# Substitutions in a nanobody against GrpE

The target is the protein GrpE from Pseudomonadota.

Target sequence: MTEENRPQPDQPELTVTSESSVQETGENKARTPEQEGEAMPSLEQLLKKAELDAAEHYDAWLRAKAEGENIRKRAQMDVTNAHKYAIENFSTELLSVMDSLEAALAVENATVENFKSGMELTLKQLTATFAKFNIKQLSPQGEKFDPHLHQAMCMVESELPHNTVVQVMQKGYVLNDRVIRPALVSVSKGKES

Starting nanobody: EVQLLESGGGEVQPGGSLRLSCAASGFLVAFSQMSWYRQAPGKQREWVSHINTGGTTSYAESVKGRFTISRDNAKNTLYLQMSSLRAEDTAVYYCARITVGARGMDKVWGQGTLVTVKP

Every structure here, and every gain, loss or tie, is computed rather than measured.

## 1. V100A

What happens when V100A trims a side chain in the nanobody's CDR3? Predicted affinity is far lower. Val100 rests against GrpE's Arg181, Pro182 and Leu184, whereas the alanine candidate has no reliable placement. In this background, the two lost methyl groups may help seat the loop.

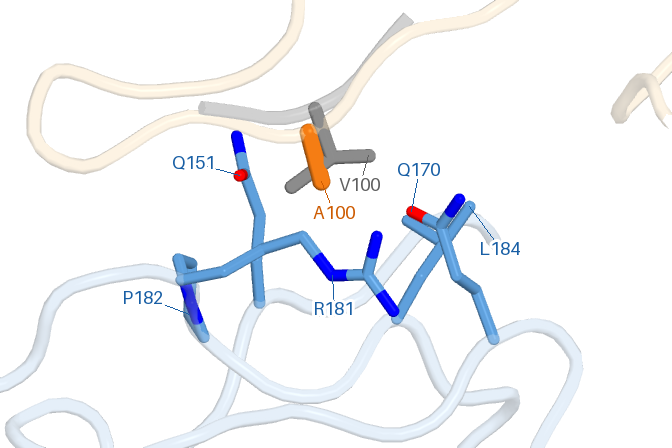
V100A, with the old side chain gray, the new one orange and target residues, including Arg181, Pro182 and Leu184, blue. The close-ups each come from a single predicted structure, whose polar contacts are dashed; only those that persist from model to model count as bonds in the text.

## 2. I98Y

How does an aromatic ring in CDR3, I98Y, fare? The modelled interaction gets much weaker. Ile98 only grazes the target's Met153 and Leu184, and with tyrosine the complex becomes uncertain. Light contact need not mean there is room for a ring.

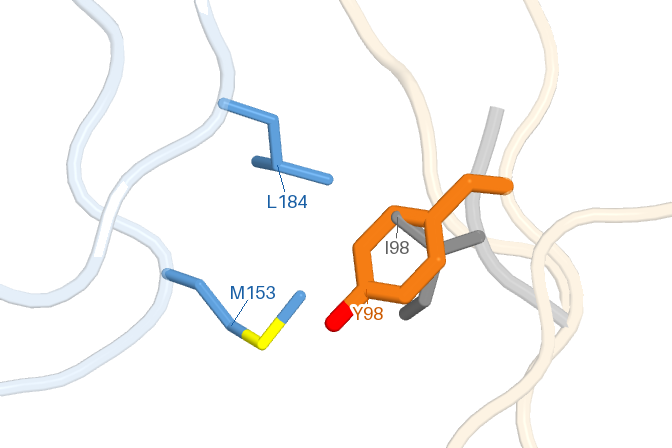
I98Y beside target Met153 and Leu184.

## 3. Q33Y

And tyrosine in CDR1, through Q33Y? This candidate is predicted to bind far more weakly. Gln33 lies against GrpE's Gln170, and exchanging its flexible amide for a rigid ring leaves no convincing binding geometry.

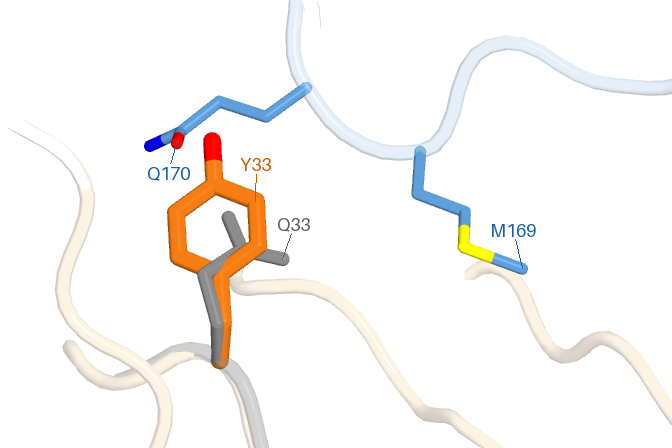
Q33Y laid onto the template's pose, near target Met169 and Gln170.

## 4. Q33T, T56N, V100L

What if Q33T, T56N and V100L alter all three CDRs at once? Predicted affinity drops steeply. In the template, Gln33 meets target Gln170, Thr56 brushes target Gln167, and Val100 sits by target Pro182. The candidate cannot be placed reliably, and no single substitution can be blamed.

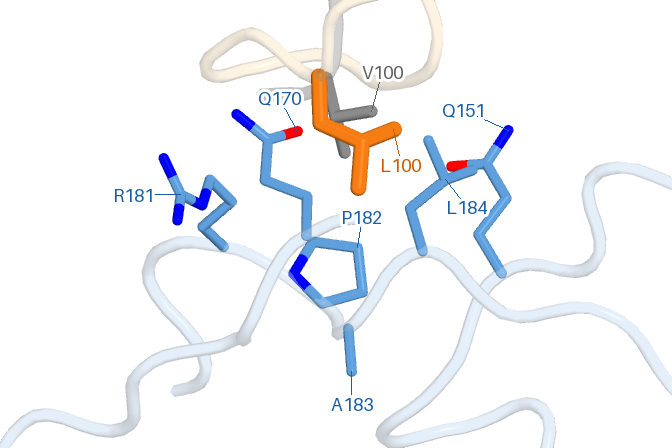
V100L near target Arg181, Pro182 and Leu184.

## 5. Q33S, G104T, M105I

What comes of Q33S together with G104T and M105I in CDR3? The modelled interaction is far weaker. Besides changing Gln33, this replaces Gly104, which skims GrpE's Gln151, and Met105, which leans on its Gln151 and Met153. Branched side chains might constrain the loop, but the new structure is too uncertain to tell.

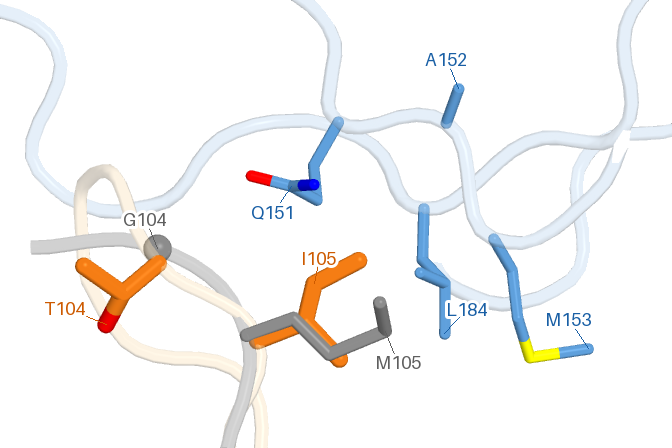
M105I and G104T laid onto the template's pose, near target Gln151, Ala152 and Met153.

## 6. M105N

Does M105N alone make a difference? Yes, predicted affinity is much lower. Methionine's contacts with target Gln151 and Met153 give way to an ill-defined complex. Short, polar asparagine is probably a poor substitute for that long, nonpolar chain.

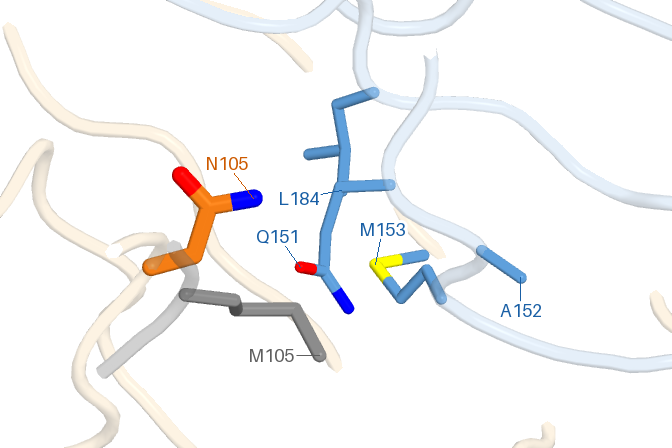
M105N laid onto the template's pose, near target Gln151 and Met153.

## 7. Q33L

What about Q33L, which keeps roughly the same size but removes polarity? The nanobody is predicted to bind more weakly, though the loss is smaller than with tyrosine. Again no dependable pose emerges, suggesting that glutamine's amide suits the surroundings of GrpE's Gln170.

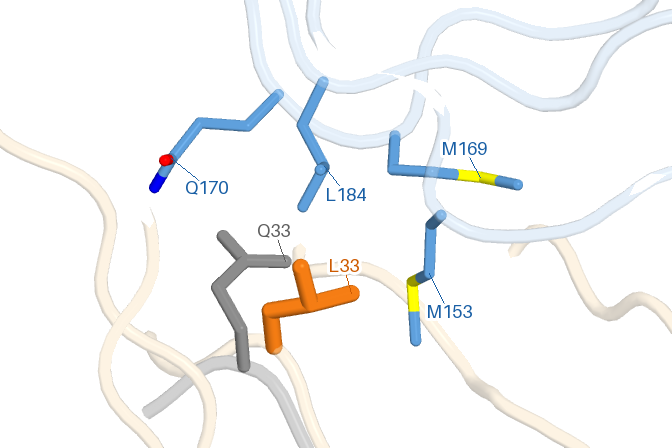
Q33L among target Met153, Met169, Gln170 and Leu184.

## 8. G101M

What does G101M do by giving a CDR3 glycine a side chain? Predicted affinity is about the same, so the template stays. Glycine lightly touches target Ile180, Arg181 and Pro182, and methionine only Pro182. Elsewhere, nanobody Asn52 gains a hydrogen bond to the backbone of target Met169, and nanobody Glu61 meets target Glu157, without net benefit.

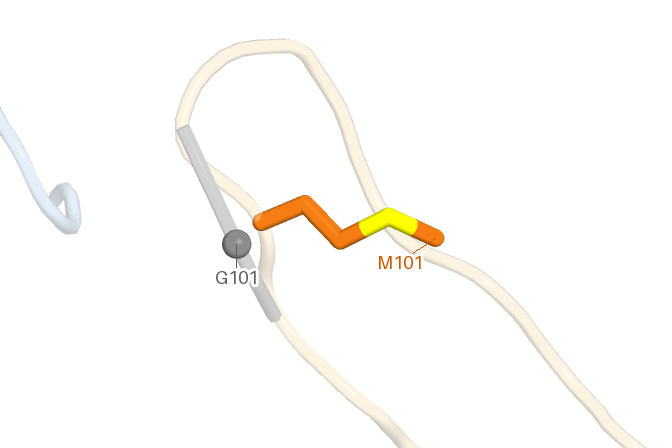
G101M, with no target residue close enough to draw.

## 9. V29F, S58T, V100A

How does V100A behave alongside V29F in CDR1 and S58T in CDR2? The modelled interaction weakens sharply. Val29 has no lasting target contact, but Ser58 hydrogen-bonds to GrpE's Gln167. No trustworthy arrangement remains, and losing Val100's packing could be explanation enough, as in candidate 1.

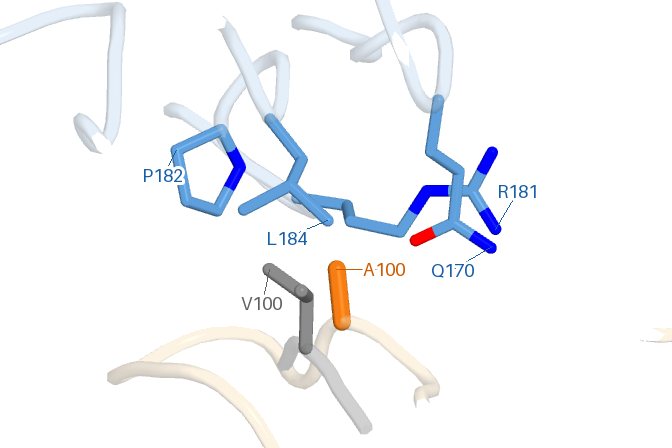
V100A near target Gln170, Arg181, Pro182 and Leu184.

## 10. H50M, V100Q, A102F

What follows from H50M in CDR2 with V100Q and A102F in CDR3? Binding is predicted to be far weaker. In the template, His50 presses on target Met153 and Met169, Val100 supplies nonpolar packing, and Ala102 shares a backbone hydrogen bond with target Ile180. With all three changed, the pose is doubtful and their effects are inseparable.

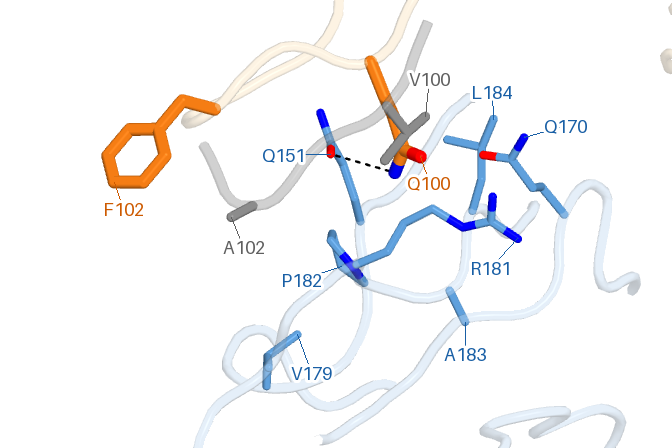
V100Q and A102F near target Val179, Arg181, Pro182 and Leu184.

## 11. V100Y

What if position 100 grows, with V100Y? Predicted affinity falls a long way. Valine fits against GrpE's Arg181, Pro182 and Leu184, while tyrosine yields no credible complex. Its ring may be too bulky for this patch.

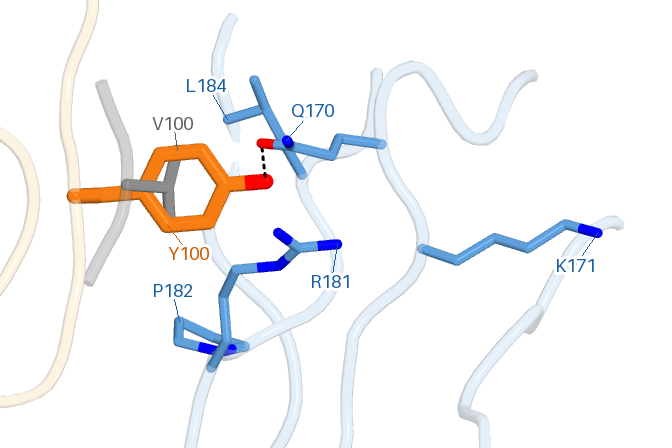
V100Y near target Lys171, Arg181, Pro182 and Leu184.

## 12. T56N, S58Q, A102V

Where do T56N and S58Q in CDR2, plus A102V, lead? The modelled interaction is essentially unchanged, and none is kept. Asn56 still brushes target Gln167, while Gln58 preserves the hydrogen bond to it and reaches target Met169. Val102 trades the backbone bond with target Ile180 for packing. Nanobody Gln33 and Glu61 also pick up target Leu184 and Glu157, respectively, so gains and losses may cancel.

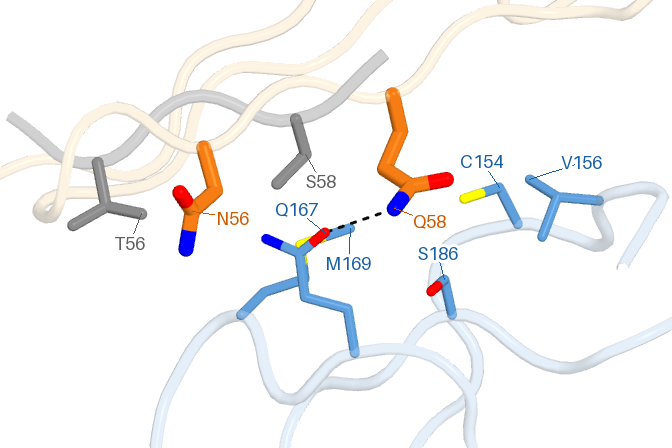
S58Q and T56N near target Val156, Gln167 and Met169.

## 13. L28T

Does the smaller, more polar side chain of L28T matter in CDR1? It does: predicted affinity is higher, and this candidate becomes the template. Neither residue keeps steady contact with GrpE. Nanobody Ala102 gains packing against target Ile180, but the contacts do not explain how position 28 helps.

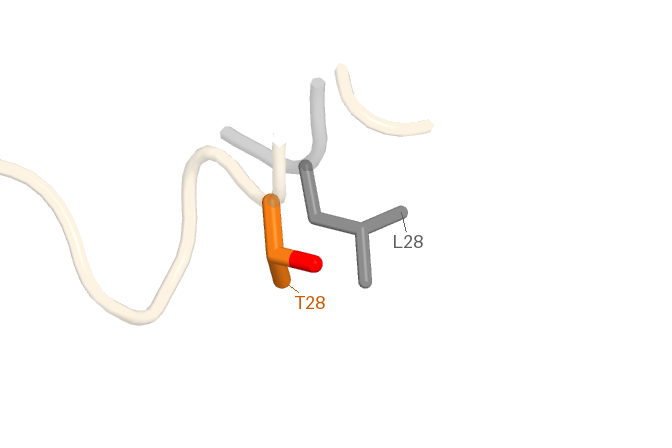
L28T, with no target residue near enough to show.

## 14. H50Y, V100F, M105S

How does the new template respond to H50Y, V100F and M105S? The candidate is predicted to bind much more weakly. It replaces the nanobody's His50, Val100 and Met105, which meet GrpE around Met169, Pro182 and Gln151, respectively, and no clear pose survives. The result echoes V100Y and M105N without isolating a cause.

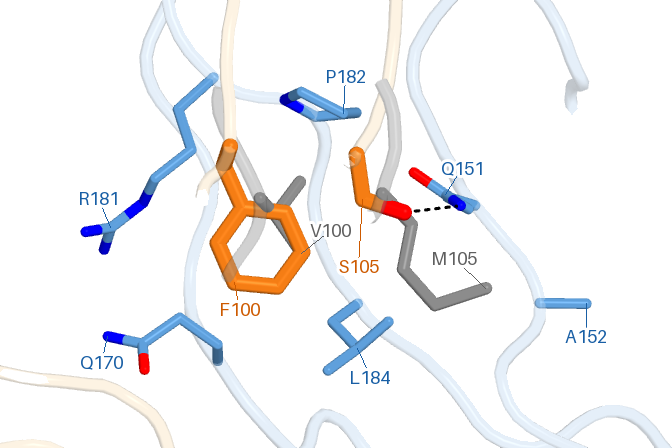
V100F and M105S near target Gln151, Arg181, Pro182 and Leu184.

## 15. S58F

What happens when S58F swaps a CDR2 hydroxyl for a ring? The modelled interaction gets stronger, and S58F joins L28T in the template. Serine's hydrogen bond to GrpE's Gln167 is replaced by packing across its Gln167 and Met169. Burying that surface plausibly outweighs a bond for which water competes. Nanobody Trp47 also gains contact with target Met169, while nanobody Ile98 loses target Met153.

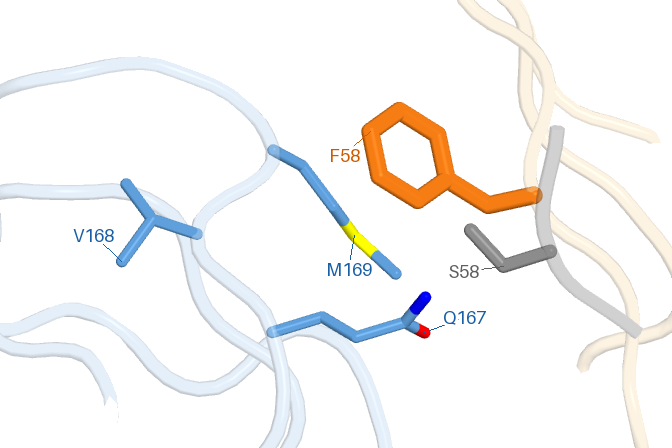
S58F beside target Gln167, Val168 and Met169.

## 16. V100A, D106E, K107F

What does V100A do now, with D106E and K107F further along CDR3? The nanobody is predicted to bind more tightly, and all three are carried forward. Ala100 retains only target Leu184. Glu106, like the aspartate before it, makes no steady contact, while Phe107 grazes target Met153, where lysine had no regular partner.

Elsewhere, the nanobody's Gly101 backbone gains a hydrogen bond to target Gln151, its Gln33 and Ile98 meet target Leu184 and Met153, and its Ala102 lets go of target Ile180. The loop seems to settle differently, which may be why an alanine that was costly before is accepted here. No substitution earns the credit alone.

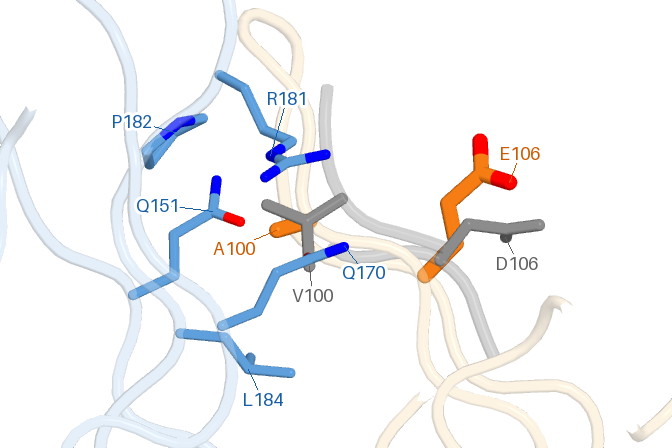
V100A and D106E near target Gln151, Pro182 and Leu184.

## 17. N52V

What is the effect of a nonpolar side chain in CDR2, N52V? Predicted affinity is far lower, and the template stands. Asn52 hydrogen-bonds to the backbone of GrpE's Met169, whereas valine can only rest against that residue. Nanobody Gln33 and Ala100 also lose target Leu184, and Gly101 loses its bond to target Gln151, suggesting that asparagine keeps the wider interface aligned.

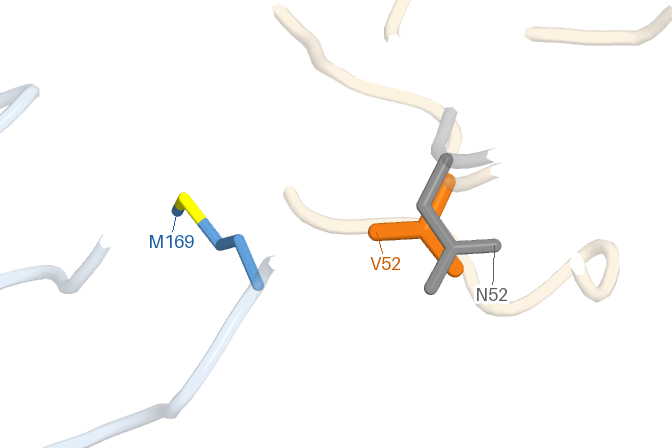
N52V beside target Met169.

## What does GrpE want from a binder?

The best design is candidate 16, carrying L28T, S58F, V100A, D106E and K107F. Its interface is modelled with confidence, and its predicted affinity is far higher than at the start.

Final sequence: EVQLLESGGGEVQPGGSLRLSCAASGFTVAFSQMSWYRQAPGKQREWVSHINTGGTTFYAESVKGRFTISRDNAKNTLYLQMSSLRAEDTAVYYCARITAGARGMEFVWGQGTLVTVKP

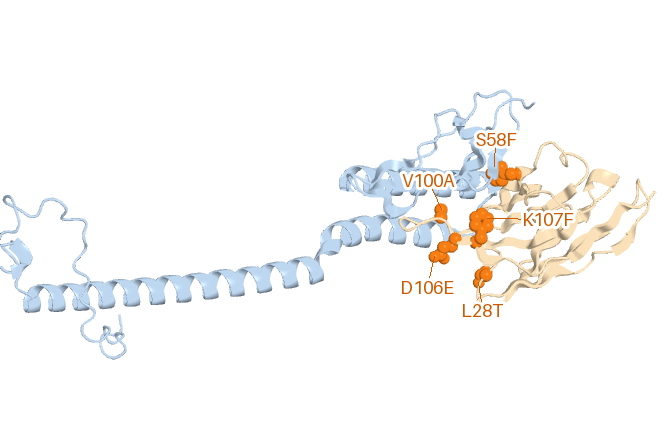
The final complex, with GrpE pale blue, the nanobody pale orange and side chains that differ from the start as orange spheres.

The predictions favor covering GrpE's nonpolar Met153, Met169 and Leu184. On the nanobody, the rings of Trp47 and His50 span both methionines, and aromatic Phe58 extends that cover toward target Gln167. Aliphatic Ile98 and long, flexible Met105 each bridge target Met153 and Leu184.

Polar contacts appear to position this surface. Nanobody Tyr37 and Asn52 hydrogen-bond to the backbones of target Met153 and Met169, respectively, and the Gly101 backbone bonds to target Gln151. Glutamine remains the favored residue at nanobody position 33, beside target Gln170 and Leu184.

At nanobody position 100, the predictions favor a compact nonpolar residue: valine in the starting background, or alanine in the company of the other retained substitutions. They argue against tyrosine at positions 33, 98 or 100, a short polar replacement for Met105, and giving up the hydrogen bond of Asn52.